# Redesigning a minibinder against ribosome-binding factor A

The target is ribosome-binding factor A from Alphaproteobacteria.

Target sequence: MTSSKAPSQRQLRAGELIRHALAEILLRGEVGDPELDRFGVGVHEVTMSPDLRIATAFVRPLVDGQNEKALKLLAKHARYMRGLLAPRLDMKFMPELRFRIDTALDYADKIDRLLKDPVVARDLPEKK

Starting binder: SSARQQLARSIREQLRKGNYPDIDLFLQQLKQLAELMRSKKYKILLYEAIKYFAEKYGNEEIAEFAEKKLEELQ

In silico complex, binder last:
């Protein structure tokens, strides 16, 4: 029997606490980097590794086409943001921060359009 | 006859909610959909989505499977 990969309640709780605090840090410009502030980076979700040592923030800058620059700036300040998070969170170990672009809504839109495409109806024949 | 329609409905509902209480099931549903596609373009899109969600939720095995499928589809 293969084990489930679903996150535990501890992972879900830790992720939401980090998401909220990180979103506040970015909204308030607490990093102090005007270039980062201009991207208007939103924090959509944070996922935790099972051992709670890595937190991956799925983010979206307001300006399209600037994703790689935004990720580079976030990575540059990751250690500093980790330090800002530590006093705000009641966690035994403060996790390492990693950043990825949130493309879940883009995939939701593209898959929805796929399922409505007449070509897909051809690929998913109902008869016979 | 509605099994394919039910698969599509389940996938759409989970994507709309953005909530995956059973991510392994969701990934398996995307995989089933990708295997049914004859369109190379849509197979690529679906395996890209599988890779994204598998990596996001820590399923390295399925992420590697999706990457291999993407390489085959070149």
């Amino acid at each position: 029997m293969t084990s489930s990969k679903a996150p535990s309640q501890r992972q879900l709780r830790a992720g939401e606490l980090i998401r909220h605090a990180l979103a506040e840090i970015l909204l308030r410009g607490e990093v102090g980097d005007p270039e980062l502030d201009r991207f208007g980076v939103g924090v959509h979700e944070v996922t935790m590794s099972p051992d709670l040592r890595i937190a991956t923030a799925f983010v979206r800058p307001l300006v399209d086409g600037q994703n790689e620059k935004a990720l580079k700036l976030l990575a540059k300040h990751a250690r500093y943001m980790r330090g800002l998070l530590a006093p705000r969170l009641d966690m035994k170990f403060m996790p390492e921060l990693r950043f990825r672009i949130d493309t879940a809504l883009d995939y939701a839109d593209k898959i929805d359009r796929l399922l409505k495409d007449p070509v897909v109806a051809r690929d998913l024949p109902e008869k016979k | 006859s509605s099994a394919r329609q039910q698969l599509a409905r389940s996938i759409r509902e989970q994507l709309r909610k953005g909530n995956y209480p059973d991510i392994d099931l969701f990934l398996q549903q995307l995989k089933q959909l990708a295997e049914l596609m004859r369109s190379k373009k849509y197979k690529i899109l679906l395996y890209e989505a599988i890779k994204y969600f598998a990596e996001k939720y820590g399923n390295e095995e399925i992420a590697e499977f999706a990457e291999k499928k993407l390489e085959e589809l070149q």

Every structure and binding effect described here comes from computation, and none has been measured.

## 1. Tyr52→Ala

Binder Tyr52, in helix 3, hydrogen-bonds to the target's Asp102 and Thr103 backbone and rests against Thr103, Ala104 and Tyr107. The Tyr52→Ala mutant should bind about as well as the starting design, which remains the baseline.

Alanine loses both hydrogen bonds but still touches those last three residues. The bonds probably add little, perhaps because water can satisfy the same groups.

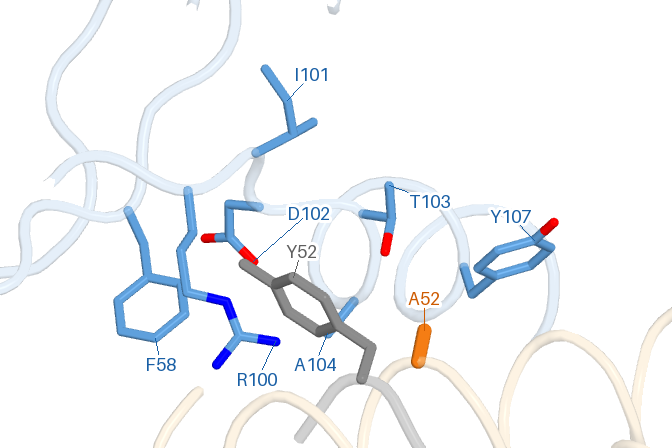
Tyr52→Ala beside target Asp102, Thr103, Ala104 and Tyr107, with the old side chain gray, the new one orange and target residues blue. Here and below, any dashes link polar atoms that lie close in one sampled model; the description keeps to bonds found in a majority of the models.

## 2. Asp24→Phe

Asp24, in binder helix 2, only grazes target Ser3, Ser4 and Lys5. Set against the baseline, Asp24→Phe is predicted to be a roughly equivalent binder, and it is not kept.

The ring finds no lasting contact, which suggests that this target loop offers it nowhere to bury itself.

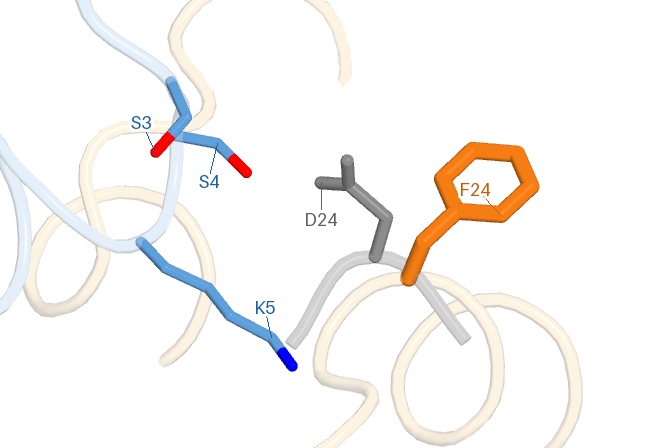
Asp24→Phe with target Ser3, Ser4 and Lys5.

## 3. Ser1→Tyr/Ala49→Asn/Lys56→Gln/Asn59→Arg

In binder helix 3, Ala49 touches target Tyr107, while Lys56 makes a salt bridge to target Glu45, a backbone hydrogen bond to Thr47 and contact with Phe58. In the binder's loops, Ser1 brushes target Glu126 and Asn59 meets target Lys5. Introducing these replacements sharply decreases predicted affinity, so the baseline stands.

No reliable bound arrangement emerges. Crowding at position 49 or loss of the lysine's charge could be responsible, but the effects cannot be separated.

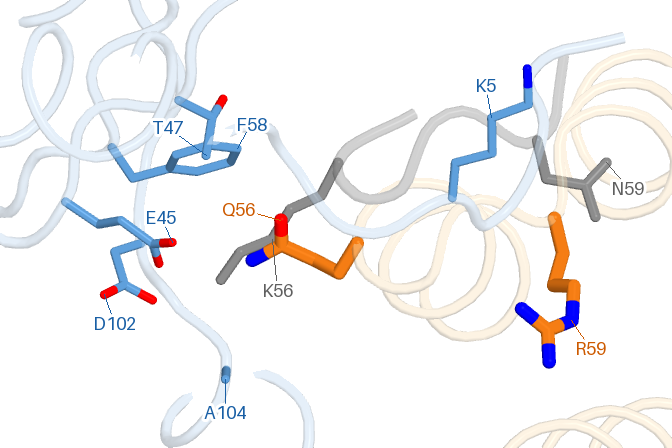
Lys56→Gln/Asn59→Arg with target Lys5, Glu45, Thr47 and Phe58.

## 4. Leu15→Tyr/Ile23→Phe

Binder Leu15, in helix 1, sits against target Ala108 and Ile111, while Ile23 in helix 2 has no stable target partner. This mutant should bind less tightly than the baseline and is dropped.

Tyr15 keeps only the Ala108 contact, and binder Arg12 and Leu36 lose touch with target Leu115 and Leu124, respectively. A bulky, polar-tipped ring may fit this nonpolar patch poorly, though Phe23 could also contribute.

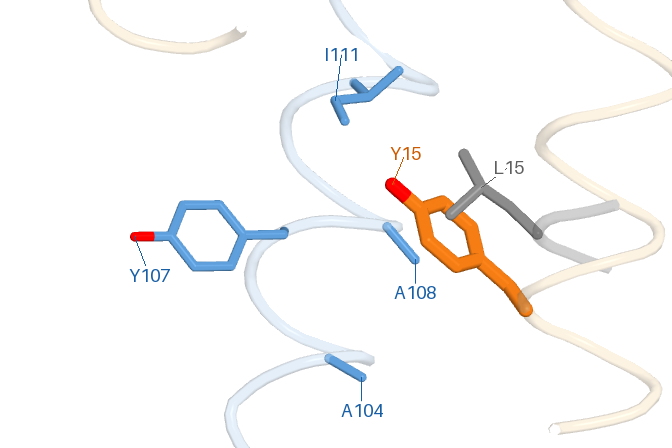
Leu15→Tyr with target Ala104, Tyr107, Ala108 and Ile111.

## 5. Leu15→Ile/Lys31→Met

The same leucine, next to target Ala108 and Ile111, changes along with binder Lys31, a helix 2 residue outside the interface. The mutant is modelled as about equal to the baseline, which is retained.

Ile15 keeps both partners, as seems reasonable for a nonpolar side chain of the same size. Target Ile111 gains contact with binder Leu30 and loses it with binder Leu46.

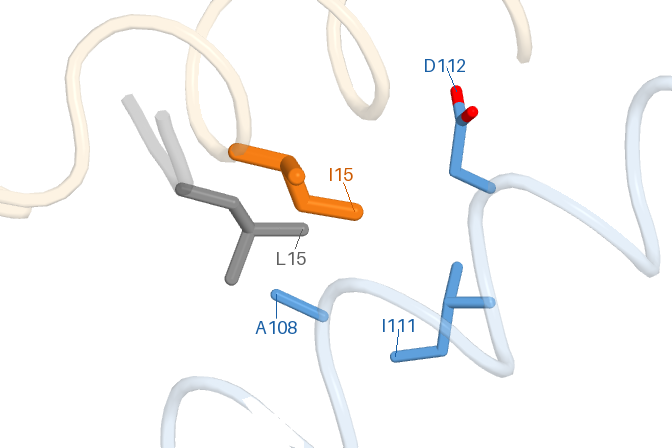
Leu15→Ile with target Ala108, Ile111 and Asp112.

## 6. Ser39→Asn/Tyr42→Arg/Glu48→Gln/Lys56→Thr

Binder loop residue Ser39 skims target Asp123. In helix 3, Tyr42 contacts target Leu114 and Val120 and hydrogen-bonds to Asp117, Glu48 touches target Tyr107, and Lys56 engages target Glu45, Thr47 and Phe58. Together the replacements lower computed affinity and are discarded.

Asn39 and Gln48 behave like their predecessors. Arg42 trades Asp117 for a salt bridge to Asp123, while Thr56 keeps only Phe58. The lost polar contacts may outweigh the new one.

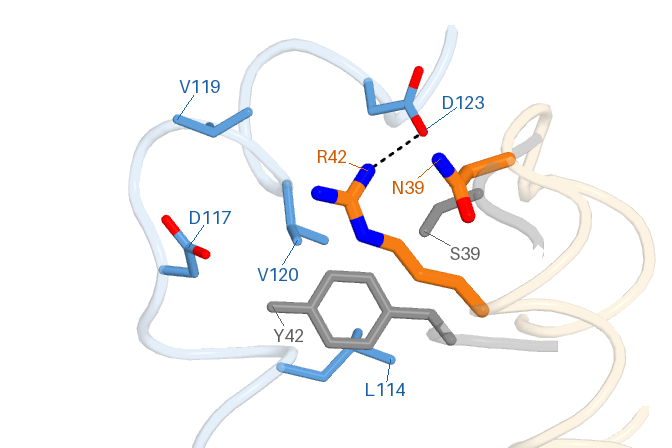
Tyr42→Arg/Ser39→Asn with target Leu114, Asp117, Val120 and Asp123.

## 7. Arg4→Val/Lys56→Phe

Arg4, in binder helix 1, lies along target Leu124 and Pro125, and binder Lys56 pairs with target Glu45. This mutant should bind far less tightly than the baseline, so it is set aside.

The binder cannot be placed on the target with confidence. Phenylalanine cannot form the lysine's salt bridge, a plausible cost, although Val4 is not ruled out.

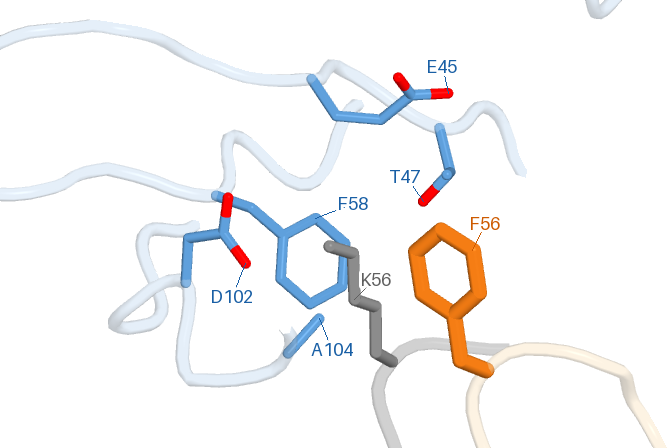
Lys56→Phe with target Glu45, Thr47, Phe58 and Asp102.

## 8. Arg38→Lys

Binder loop residue Arg38 holds target Asp123 through a salt bridge and a backbone hydrogen bond, close to the like-charged target Arg122. Arg38→Lys is expected to be a comparable binder, leaving the baseline in place.

Lysine still touches Asp123 but makes neither polar link, suggesting that those links contribute little here.

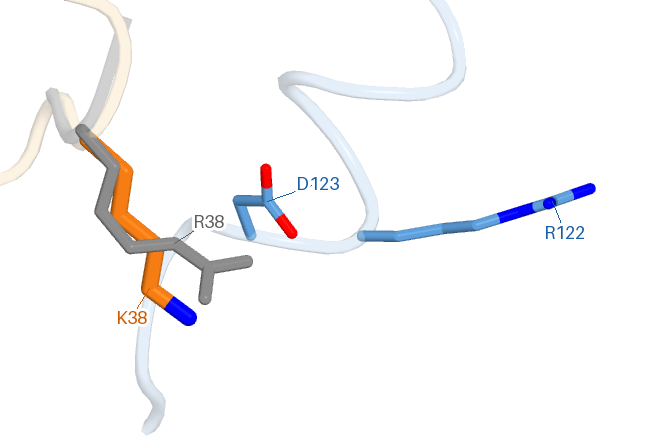
Arg38→Lys with target Arg122 and Asp123.

## 9. Met37→Phe/Tyr42→His/Leu45→Phe/Tyr52→Met

Met37, in a binder loop, touches target Val120 and Leu124. Along helix 3, Tyr42 meets target Leu114, Asp117 and Val120, Leu45 meets target Tyr107 and Lys110, and Tyr52 spans target Asp102 to Ala104 plus Tyr107. The replacements leave predicted affinity essentially unchanged and are not adopted.

Phe37 adds target Leu114 and Asp123, and Phe45 adds target Ile111 and Leu114. However, His42 retains only Leu114, and Met52 lacks the tyrosine's hydrogen bonds. Gains and losses may cancel.

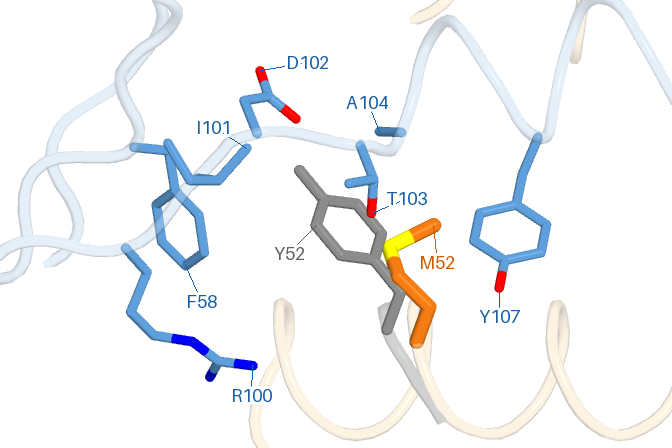
Tyr52→Met with target Asp102, Thr103, Ala104 and Tyr107.

## 10. Gln5→Ile/Leu15→Gly/Leu30→Val/Leu33→Phe

In binder helix 1, Gln5 grazes target Glu126 and Leu15 contacts target Ala108 and Ile111. In helix 2, Leu30 just reaches target Ile111 and Leu33 leans on target Leu115. The mutant should bind much more weakly than the baseline and is rejected.

There is no dependable complex to inspect. Glycine removes a nonpolar side chain and tends to destabilize helices, but the other replacements could also disturb the fold.

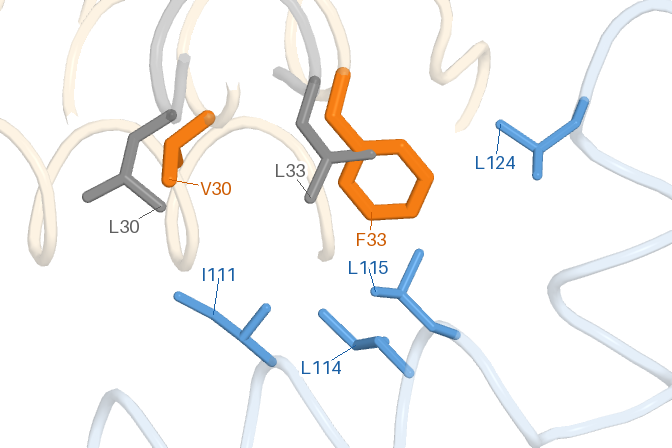
Leu33→Phe/Leu30→Val with target Ile111, Leu114, Leu115 and Leu124.

## 11. Leu15→Ile/Tyr52→Phe

Binder Leu15 touches target Ala108 and Ile111, while Tyr52 hydrogen-bonds to target Asp102 and Thr103. Set against the baseline, this mutant is a stronger predicted binder, and it becomes the new baseline.

Ile15 keeps the leucine's partners. Phe52 gives up the hydrogen bonds and nestles among target Phe58, Asp102, Thr103, Ala104 and Tyr107, while binder Lys56 moves from target Glu45 toward Asp102. Since Ile15 appears in the neutral mutant 5, closer packing of the hydroxyl-free ring is a likely explanation, though Phe52 is not tested alone.

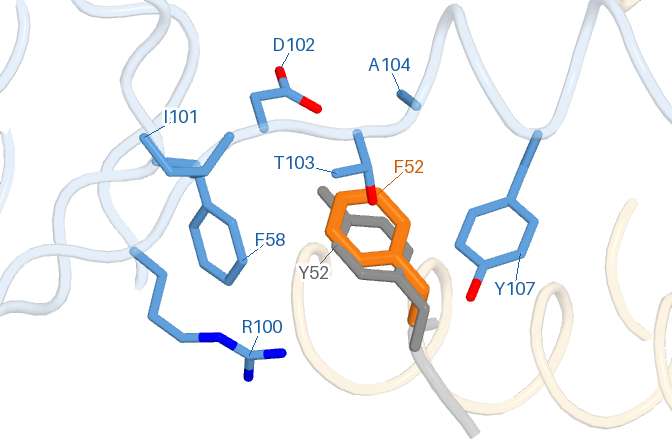
Tyr52→Phe with target Phe58, Asp102, Thr103, Ala104 and Tyr107.

## 12. Leu46→Tyr/Glu48→Asp/Phe53→Val/Glu61→Arg

In binder helix 3, Leu46 contacts target Ile111 and Leu114, Glu48 target Tyr107, and Phe53 target Ala104. Glu61, in helix 4, touches target Lys5. Introducing this set greatly reduces modelled affinity, and the baseline holds.

The binding geometry is uncertain, so contacts cannot explain the drop. Enlarging position 46 while shrinking position 53 might distort the helix's nonpolar face.

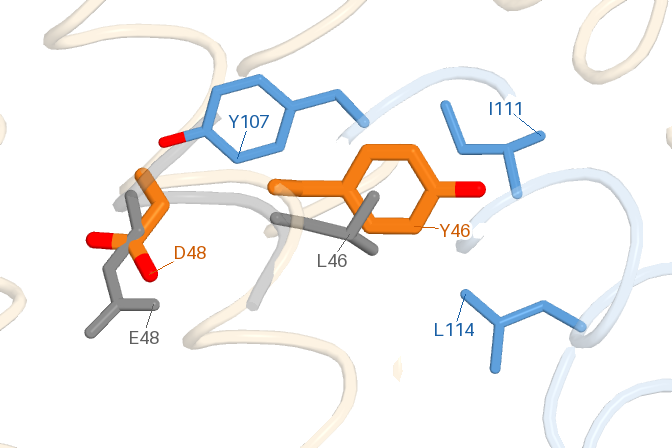
Leu46→Tyr/Glu48→Asp with target Tyr107, Ile111 and Leu114.

## 13. Arg4→Leu

In the current baseline, binder Arg4 runs along target Leu124, Pro125 and Glu126, hydrogen-bonding to the backbone of the first two. Arg4→Leu should bind more tightly, and it is carried forward.

Leu4 touches only Leu124, and the binder repositions. Its Gln5, Ala8 and Arg9 now meet target Leu115, while its Ile15 and Leu30 leave target Ile111. The benefit may come from reseating helix 1 more than from the leucine's own contact.

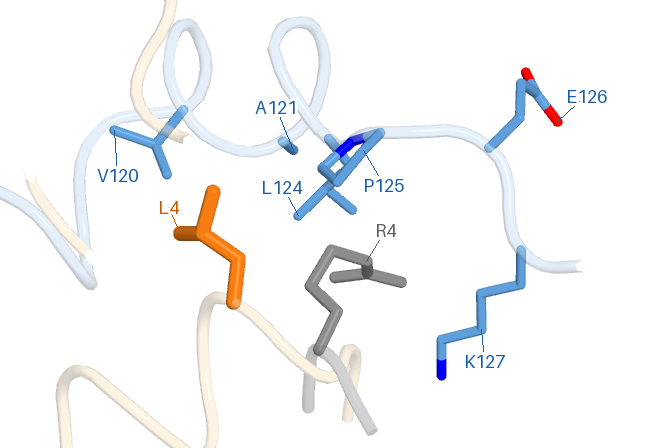
Arg4→Leu with target Leu124, Pro125 and Glu126.

## 14. Ile15→Val/Arg16→Asn/Phe52→Leu/Phe53→Val

In binder helix 1, Ile15 touches target Ala104 and Ala108, and Arg16 touches Ala108 and salt-bridges to target Asp109. Binder Phe52 occupies the site between target Phe58 and Tyr107, with Phe53 on Ala104. The mutant is computed to be a far weaker binder, so the baseline stays.

No trustworthy placement is found. Every side chain shrinks, which plausibly strips packing from both the interface and the binder's core.

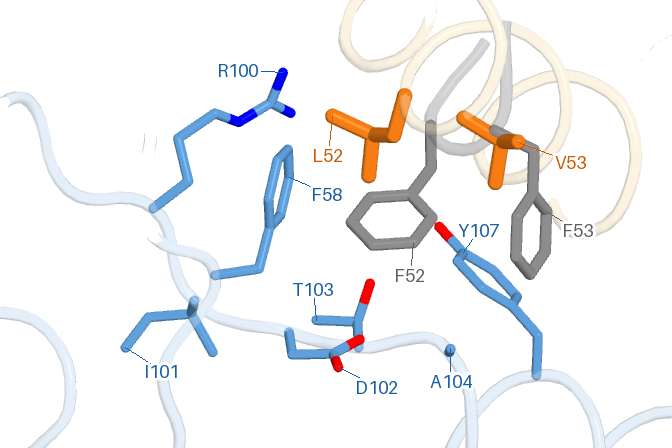
Phe52→Leu/Phe53→Val overlaid on the baseline's bound position, with target Phe58, Asp102, Ala104 and Tyr107.

## 15. Leu36→Gln/Lys51→Glu/Phe53→Ile/Asn59→Arg

Binder Leu36 (helix 2) and Lys51 (helix 3) have no persistent target partners in the baseline. Phe53 touches target Ala104, and Asn59 brushes target Lys5. Introducing these replacements increases predicted affinity, and all join the baseline.

The binder shifts again. Glu51 forms a salt bridge with target Arg100, and Arg59 lies along target Ser4, Ala6 and Pro7. Gln36 merely skims target Asp123 to Pro125, as Ile53 does target Tyr107. Charge pairing and added loop contact are plausible causes, but this mutant cannot distinguish them.

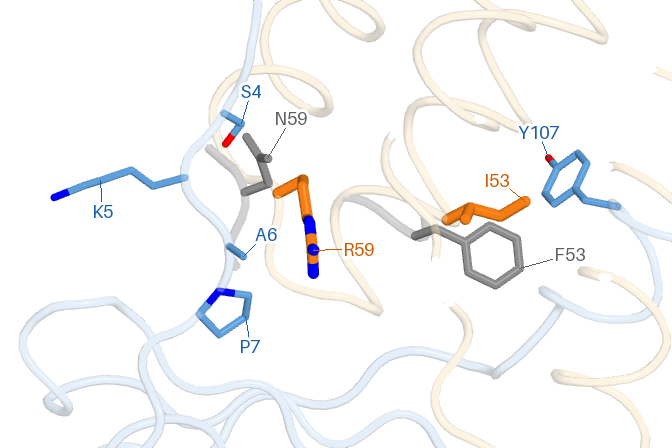
Asn59→Arg/Phe53→Ile with target Ser4, Ala6, Pro7 and Tyr107, the previous binder overlaid on the new bound position.

## 16. Arg59→Asn

Binder Arg59, which contacts target Ser4, Ala6 and Pro7, reverts to asparagine. The mutant should bind less tightly than the baseline, so arginine stays.

Asn59 only grazes target Ser4 and Lys5. This single replacement isolates a contribution from Arg59, probably through its longer reach. Context matters, however, since the same arginine does not rescue mutant 3.

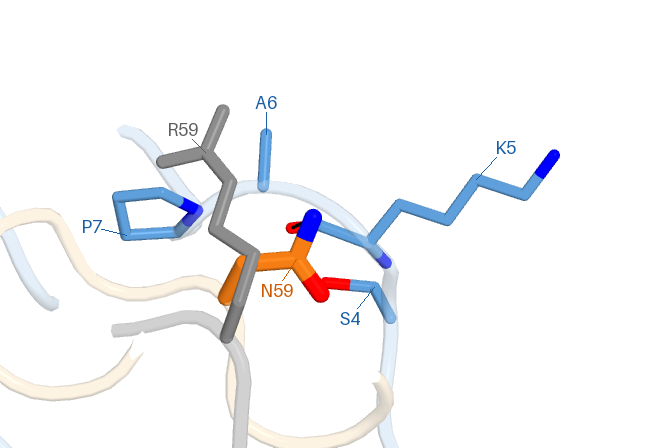
Arg59→Asn with target Ser4, Lys5, Ala6 and Pro7.

## What the target wants from a binder

The best design is mutant 15, which has a confidently modelled interface and is predicted to bind far better than the start. It carries Arg4→Leu/Leu15→Ile/Leu36→Gln/Lys51→Glu/Tyr52→Phe/Phe53→Ile/Asn59→Arg.

Final binder: SSALQQLARSIREQIRKGNYPDIDLFLQQLKQLAEQMRSKKYKILLYEAIEFIAEKYGREEIAEFAEKKLEELQ

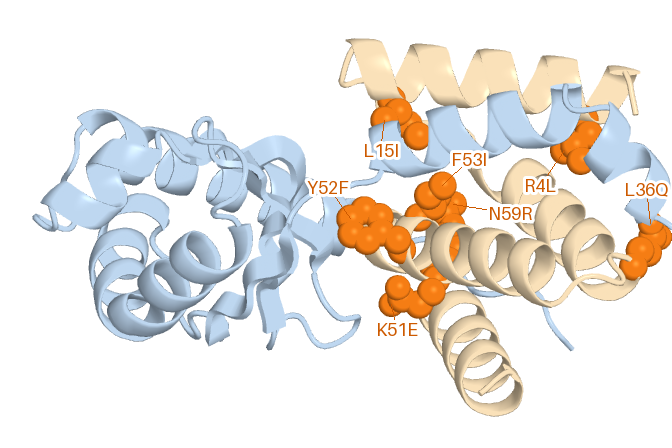
The final complex, with the target pale blue, the binder pale orange and side chains that differ from the start as orange spheres.

The predictions favor a largely nonpolar binder face, including Leu30, Met37, Tyr42, Leu45, Leu46 and Ala49, over target Tyr107, Ile111, Leu114 and Val120. They also favor phenylalanine at binder position 52 beside target Phe58, leucine at 4 near target Leu115, and leucine or isoleucine at 15.

Around that face, they favor a long arginine at binder position 59 for the target's N-terminal loop. The final model also pairs charges: binder Glu51 and Glu55 with target Arg100, and binder Arg9, Arg12 and Lys56 with target Asp112, Asp109 and Asp102, respectively. The original polar links of binder Tyr52 and Arg38 appear dispensable.

In the binder, the predictions discourage replacing Lys56, putting glycine, valine or tyrosine at 15, and using valine at 53, where isoleucine is accepted. These warnings are tentative, because each comes from mutants carrying other replacements too.